Designing a minibinder for ribosomal-protein-alanine N-acetyltransferase

A phenylalanine sits among the strands of this site, with glutamates and arginines nearby. It belongs to the target, ribosomal-protein-alanine N-acetyltransferase from Rhodothalassium salexigens, and the binder is a 76-residue minibinder. Every structure here is a prediction, and every outcome is computed from those structures rather than measured.

Target sequence: MTDGRPEPAAADRQPPTVRPVRATDAESLHAVHAQCFDPRSGEFWRRSDLVAALDQPTMTALVAETPAGVTMGYALARRAADQAEILSLGVAPDNRRSGCARHLLRQMVKRLKRQGVSHVFLEVRETNVAARALYEAAGFRVIGRRRAYYLSHDGTRTDGLTMMVNTSRDLFNGTA

Starting binder: LRRQLEALIRKFGITEEQARPFREALERFYDSGDFSDEAAKDLIRQVPAIVLANGLSISFVFDFGPFLAEELRRQQ

Predicted complex (target, then binder):
Amino acid sequence: MTDGRPEPAAADRQPPTVRPVRATDAESLHAVHAQCFDPRSGEFWRRSDLVAALDQPTMTALVAETPAGVTMGYALARRAADQAEILSLGVAPDNRRSGCARHLLRQMVKRLKRQGVSHVFLEVRETNVAARALYEAAGFRVIGRRRAYYLSHDGTRTDGLTMMVNTSRDLFNGTA
Amino acid sequence: LRRQLEALIRKFGITEEQARPFREALERFYDSGDFSDEAAKDLIRQVPAIVLANGLSISFVFDFGPFLAEELRRQQ
């Protein structure tokens, strides 16, 4: 008799644990970041810059983990008075269909709200269809556009969109 | 704070025309004589609209914020 375990997908469906970043997370967090962003892109953070950012008192940083403690994804945000900016949100490619990005985003905004933040901003490439869909589903709306802001590795430029959500909203509320 | 604003203007490549509303907002802040947390929130809340109207990165708001927080500590 082999084990009576359900299919592996059932174990992989458990919700990720989201927690604050610890100093010891920097390497694993950066490893996920490097899987998400081309080193030649403007969104890419060198590890040393990431470590320095994590040390800032206005930074809020979250990591999502599997039950085994493997880093699945992360979110970074910084605060100024009652405003905040999400600087980066990434999920390792193998974990993208698990709801991890939605959970990270929800937990980040919830934490920022507890810190007194009323409005959360982010900037995203116009061409990043998946990220835009995530943010729109959460209730972010476009409030500005920056023409030819992002340089792509092929030398073309794409517009950047500035999006915003009010922290009084229940994120992903009304999503079908 | 004025000195830090000028450094940000240089960092973000902001023209004199684009910089005027930032300088005006800062001067209104000082002219008010009110250095409470509420006054600082009011100043920060003005900056996103100025940034967006000029096509600047929203990151300007969050580079400016720590300088404002330091200024509030100096005033106390």
């Amino acid at each position: 008799m082999t084990d009576g375990r359900p299919e592996p997908a059932a174990a992989d469906r458990q919700p990720p644990t989201v927690r604050p970043v610890r100093a010891t997370d920097a390497e694993s967090l950066h490893a996920v970041h490097a899987q998400c962003f081309d080193p030649r892109s403007g969104e890419f953070w060198r590890r040393s810059d990431l470590v320095a950012a994590l040390d800032q008192p206005t930074m809020t940083a979250l990591v999502a983990e599997t039950p085994a403690g493997v880093t699945m994804g992360y979110a970074l945000a910084r605060r100024a008075a009652d405003q905040a900016e999400i600087l980066s949100l990434g999920v390792a490619p193998d974990n993208r269909r698990s709801g991890c990005a939605r959970h990270l985003l929800r937990q980040m905004v919830k934490r920022l709200k507890r810190q007194g933040v009323s409005h959360v901003f982010l900037e995203v490439r116009e061409t990043n269809v998946a990220a835009r869909a995530l943010y729109e589903a959460a209730g972010f709306r476009v409030i500005g556009r920056r023409r030819a802001y992002y340089l792509s590795h092929d030398g073309t430029r794409t517009d950047g969109l500035t999006m915003m959500v009010n922290t009084s909203r229940d994120l992903f509320n009304g999503t079908a | 704070l004025r000195r830090q604003l000028e450094a940000l203007i240089r960092k973000f490549g902001i023209t004199e025309e684009q910089a005027r509303p930032f300088r005006e907002a800062l001067e209104r802040f000082y002219d008010s004589g009110d250095f409470s947390d509420e006054a600082a929130k009011d100043l920060i809340r003005q900056v996103p609209a100025i940034v967006l109207a000029n096509g600047l990165s929203i990151s300007f708001v969050f580079d400016f914020g720590p300088f404002l927080a330091e200024e509030l500590r100096r005033q106390q």

The binder's third and fourth helices and the loop between them face the target's strands around that phenylalanine, F121. Each step mutates the incumbent, the best design so far, and is compared with it. Mutations are always in the binder.

Step 1. What do L56K and S57L in the loop do together with F62Y in helix 4?

Result: They are predicted to be very damaging, and the starting design stays. No reliable pose emerges. Originally, L56 grazes the target, S57 hydrogen-bonds to target E123, and F62 lies against target R78 to A80, Q83 to E85 and F121. Leucine cannot form serine's side-chain bond and tyrosine's hydroxyl may crowd a snug site, but neither effect is isolated.

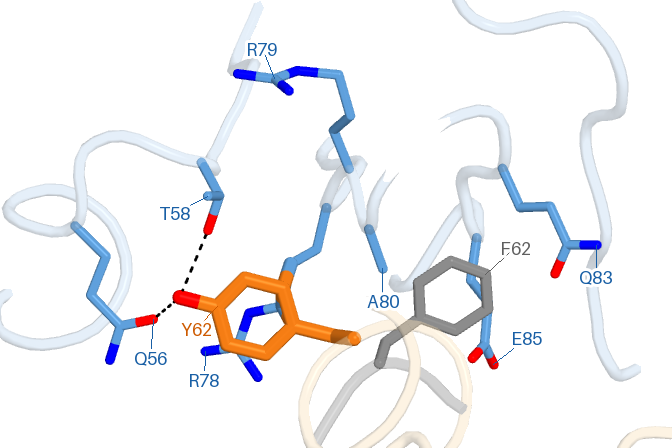
F62Y near target R78, A80, Q83 and E85, with the old side chain gray, the new one orange and target residues blue. Dashes in these pictures mark polar contacts in a single prediction; only those that persist from model to model count as bonds in the text.

Step 2. What about L72V and Q76N, at the end of helix 4 and just beyond?

Result: Computed binding goes up, and both mutations enter the incumbent. Each shortens a side chain, but neither position has a lasting target contact before or after, so the interface does not explain the gain.

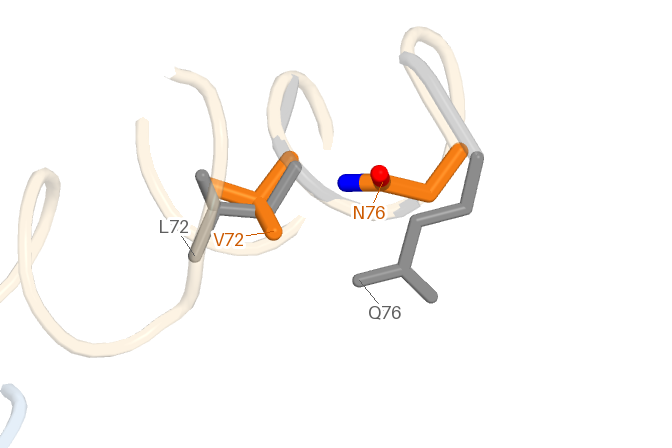
L72V and Q76N, with no target residue near enough to draw.

Step 3. How does the binder fare with L52R in helix 3, plus S59I and F62Y in helix 4?

Result: It scores far below the incumbent, with no dependable pose. L52R puts a charge where leucine rests on target I143 and T162, and S59I removes the hydroxyl that bonds to target E85. F62Y again has company, so its share of the loss is unknown.

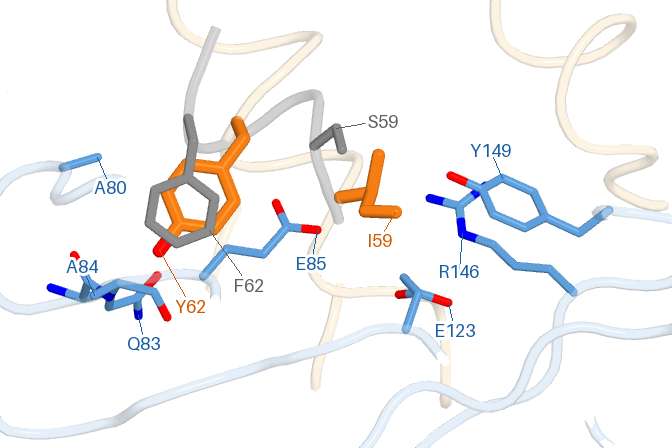
F62Y and S59I near target A80, Q83, E85 and E123.

Step 4. What does S59H do alone?

Result: It is predicted to be tolerated, with no clear gain, and is not kept. Histidine retains the hydrogen bond to target E85, leans against that residue and bonds through the backbone to target R78. The position seems to have room for a larger polar side chain.

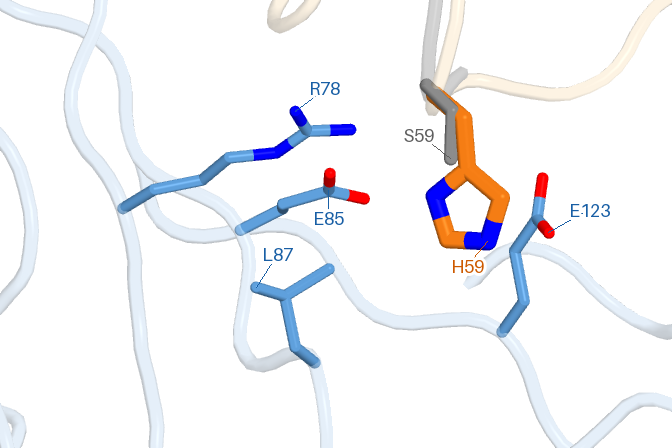
S59H near target R78, E85, L87 and E123.

Step 5. What follows from I58M, at the start of helix 4?

Result: The variant is predicted to bind much more weakly and is dropped. Methionine keeps isoleucine's contact with target F121 and backbone bond to target E123, but stops packing against E123. Binder F62 also loses F121, S59 its bond to target E85, and K41 its contact with target A81. Isoleucine's compact shape may help seat its neighbours in a way flexible methionine cannot.

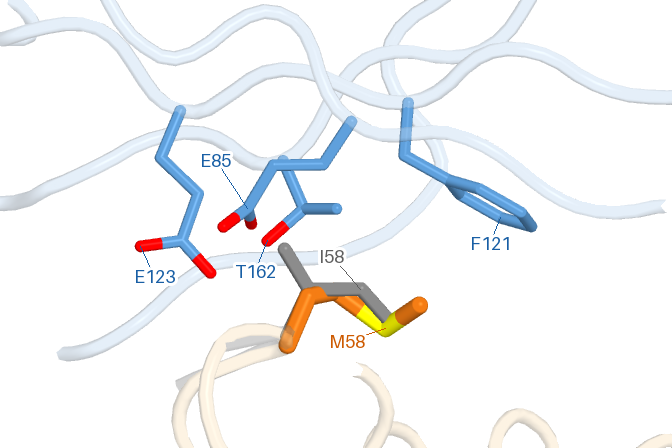
I58M near target E85, F121, E123 and T162.

Step 6. How do R45Q in helix 3, L56Q and I58L work together?

Result: Computed binding goes down sharply, and the incumbent stands. The variant cannot be placed with confidence. Glutamine lacks the charge for R45's salt bridge to target D82, and leucine reshapes the side chain against target F121 and E123. L56 only brushes target R146 beforehand. Any of the mutations could contribute.

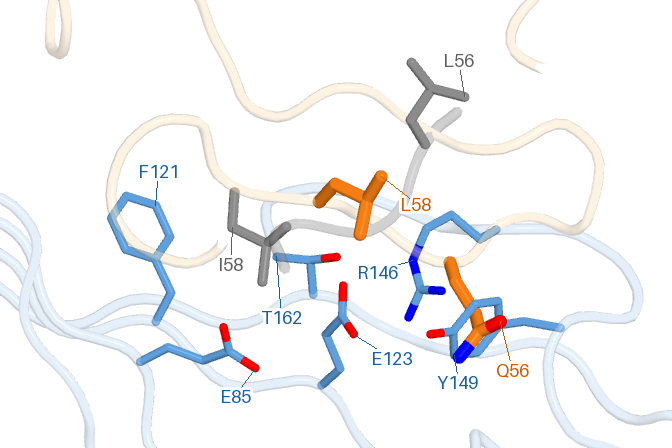
L56Q and I58L, laid onto the earlier design's pose, near target F121, E123 and R146.

Step 7. What happens with K41L in helix 3 and I58V?

Result: The pair scores below the incumbent and is set aside. Lysine rests on target A81 and D82, which leucine hardly reaches; a positive side chain may suit the acidic D82 better. Valine keeps isoleucine's contacts and adds target T162, yet binder F62 loses target F121 and I44 loses A81. An added contact need not mean a better predicted fit.

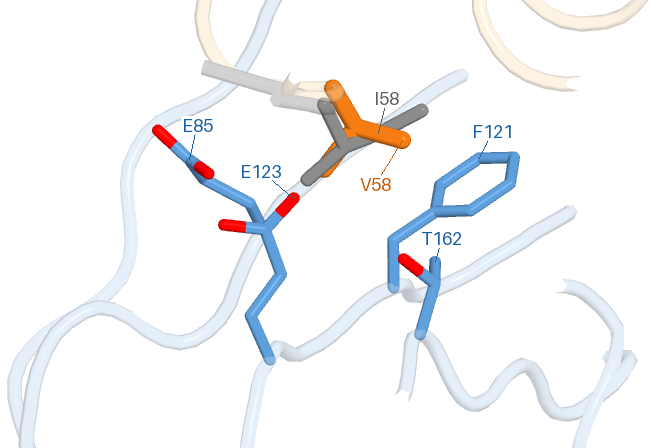
I58V near target E85, F121, E123 and T162.

Step 8. What is the effect of N54Q, at the end of helix 3?

Result: Computed binding is about level, and N54 stays. Neither amide has a steady contact with the target, which probably explains why the extra length matters little.

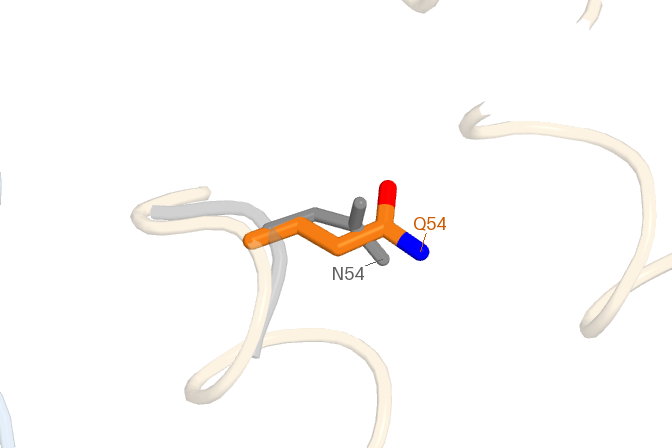
N54Q, with no target residue within drawing range.

Step 9. What comes of P48R in helix 3, G55N in the loop and I58L?

Result: This variant is predicted to bind more weakly and is not adopted. Arginine keeps proline's contact with target F121 and adds a hydrogen bond to target Q83. N55 makes a backbone bond to target R146, which glycine only skims, and binder R45 gains a bond to target S118. However, L58 touches target T162 while losing both packing and backbone bond at target E123. Binder S57 also loses E123, L52 loses T162 and K41 loses target A81. Letting go of E123 may outweigh the new bonds.

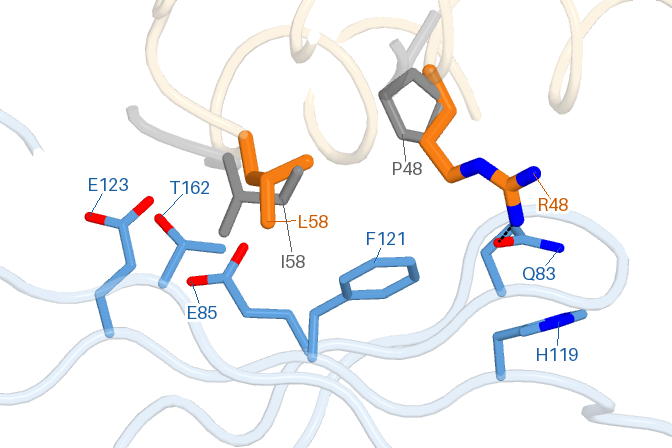
I58L and P48R near target Q83, F121, E123 and T162.

Step 10. What does I44L do in helix 3?

Result: It is predicted to be advantageous and joins the incumbent. Isoleucine touches target A80 and A81, whereas leucine keeps A80 and gains a backbone hydrogen bond to target Q83. Binder K41 also leaves A81. Both side chains suit the nonpolar alanines, and the gain may come from a small shift that allows the new bond.

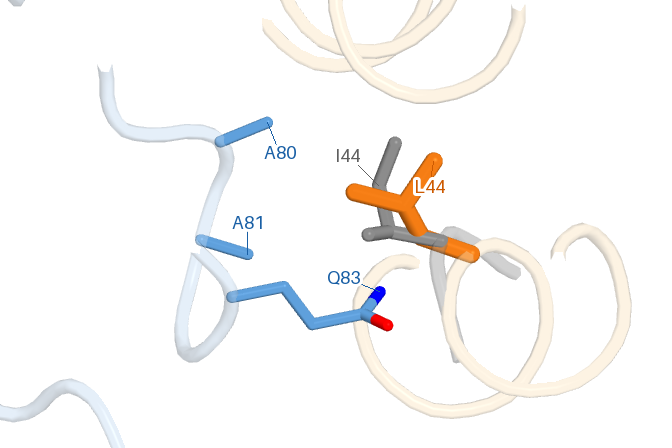
I44L near target A80, A81 and Q83.

Step 11. What about L52Q with S57V?

Result: The pair is predicted to be severely damaging, leaving the incumbent in place and giving no trustworthy pose. Glutamine puts a polar group where leucine meets target I143 and T162, while valine lacks the hydroxyl that bonds to target E123. Either mismatch could be responsible.

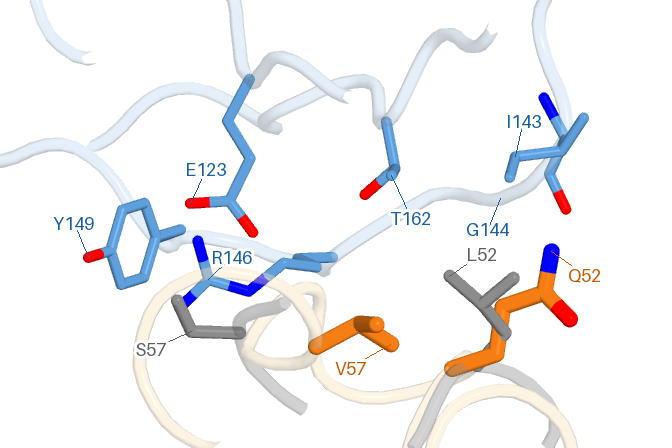
S57V and L52Q, overlaid on the earlier design's pose, near target E123, I143 and T162.

Step 12. How does S59H fare now that L44 is present?

Result: It scores about even with the incumbent, so serine remains. Here serine only grazes target R78, E85 and E123. Histidine bonds to R78 through the backbone and both bonds to and packs against E85, yet these contacts bring no clear predicted benefit.

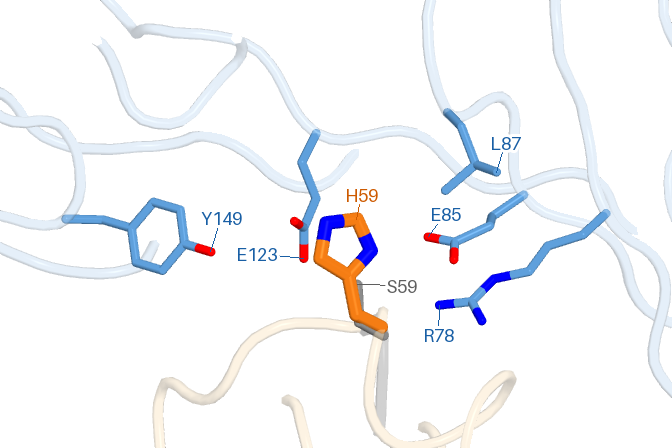
S59H beside target R78, E85, E123 and Y149.

Step 13. What do K41L, I58M and V72I do in combination?

Result: Computed binding goes down steeply, and none is kept. L41 makes only glancing contact with target D82, and position 72 still has no steady partner. M58 again stops packing on target E123, binder P48 and F62 both lose target F121, and L44 loses its bond to target Q83. Given step 5, I58M may be enough to explain the drop.

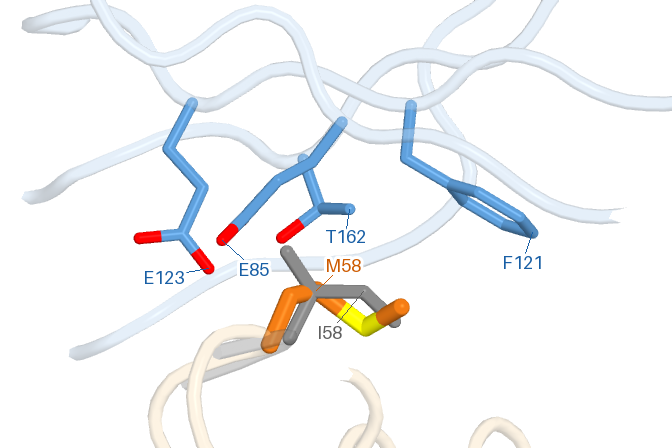
I58M beside target E85, F121, E123 and T162.

Step 14. What is the effect of L52V with G65L in helix 4?

Result: The binder is predicted to bind far more weakly, and both are discarded. The shorter valine keeps target I143 but loses T162. L65 presses on target A80, which glycine scarcely meets, and binder I58 picks up target E85. Meanwhile binder L44 loses A80 and K41 loses target D82. Bulk at 65 may displace helix 3, though the mutations are not tested separately.

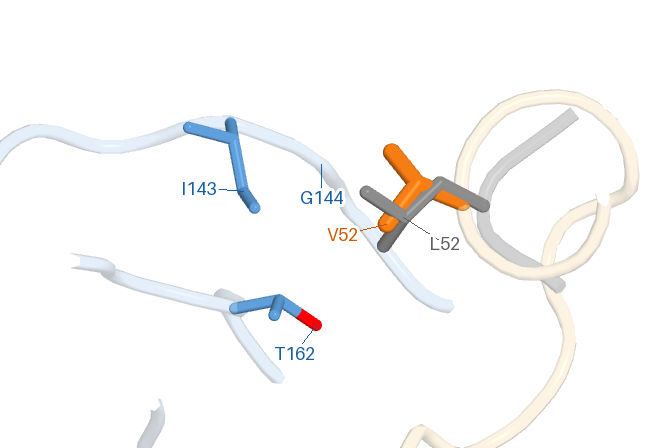
L52V near target I143, G144 and T162.

Step 15. How do L44I, P48I and S59H act together?

Result: The variant scores above the incumbent and replaces it. Restored I44 trades target A80 and the backbone bond to Q83 for packing on A81 and Q83. I48 keeps target F121 and also reaches Q83, while H59 hydrogen-bonds to target E85 and E123 and rests on E123. Fuller nonpolar packing at 48 may help, but S59H alone is neutral and L44I reverses an earlier gain, so the credit belongs to the combination.

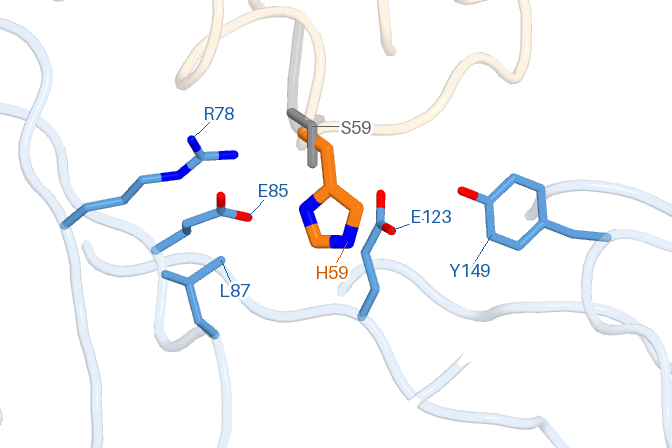
S59H among target R78, E85, L87 and E123.

This is the best design overall. It differs from the start by P48I, S59H, L72V and Q76N, has a confidently modelled interface, and is predicted to bind much more tightly.

Final binder: LRRQLEALIRKFGITEEQARPFREALERFYDSGDFSDEAAKDLIRQVIAIVLANGLSIHFVFDFGPFLAEEVRRQN

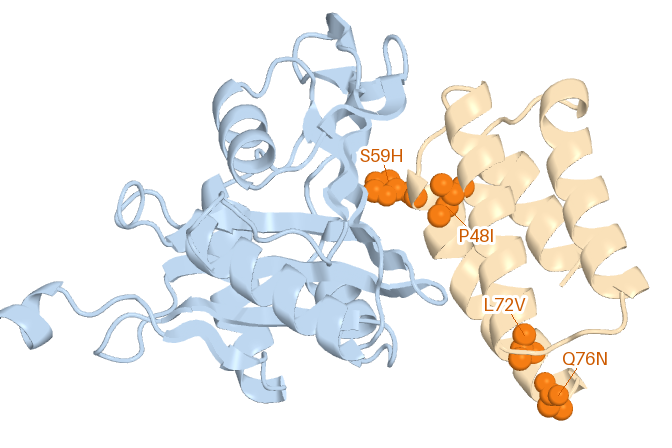
The final complex, with the target pale blue, the binder pale orange and side chains that differ from the start as orange spheres.

For this target, the predictions favor nonpolar packing around F121 by binder I48, I58 and F62, with leucine at 52 spanning target I143 and T162. Isoleucine or leucine can serve at 44, depending on its neighbours. The target's charged residues are met by polar partners: binder K41 and R45 at D82, S57 at E123, histidine or serine at 59 near E85, and D63 in a salt bridge with R78, though D63 is never varied.

The clearest thing to avoid is methionine at 58, and no variant that replaces that isoleucine is favored. The predictions also caution against tyrosine at 62, nonpolar residues at 41, 57 or 59, shorter or polar residues at 52, lost charge at 45 and bulk at 65, although these appear only alongside other mutations.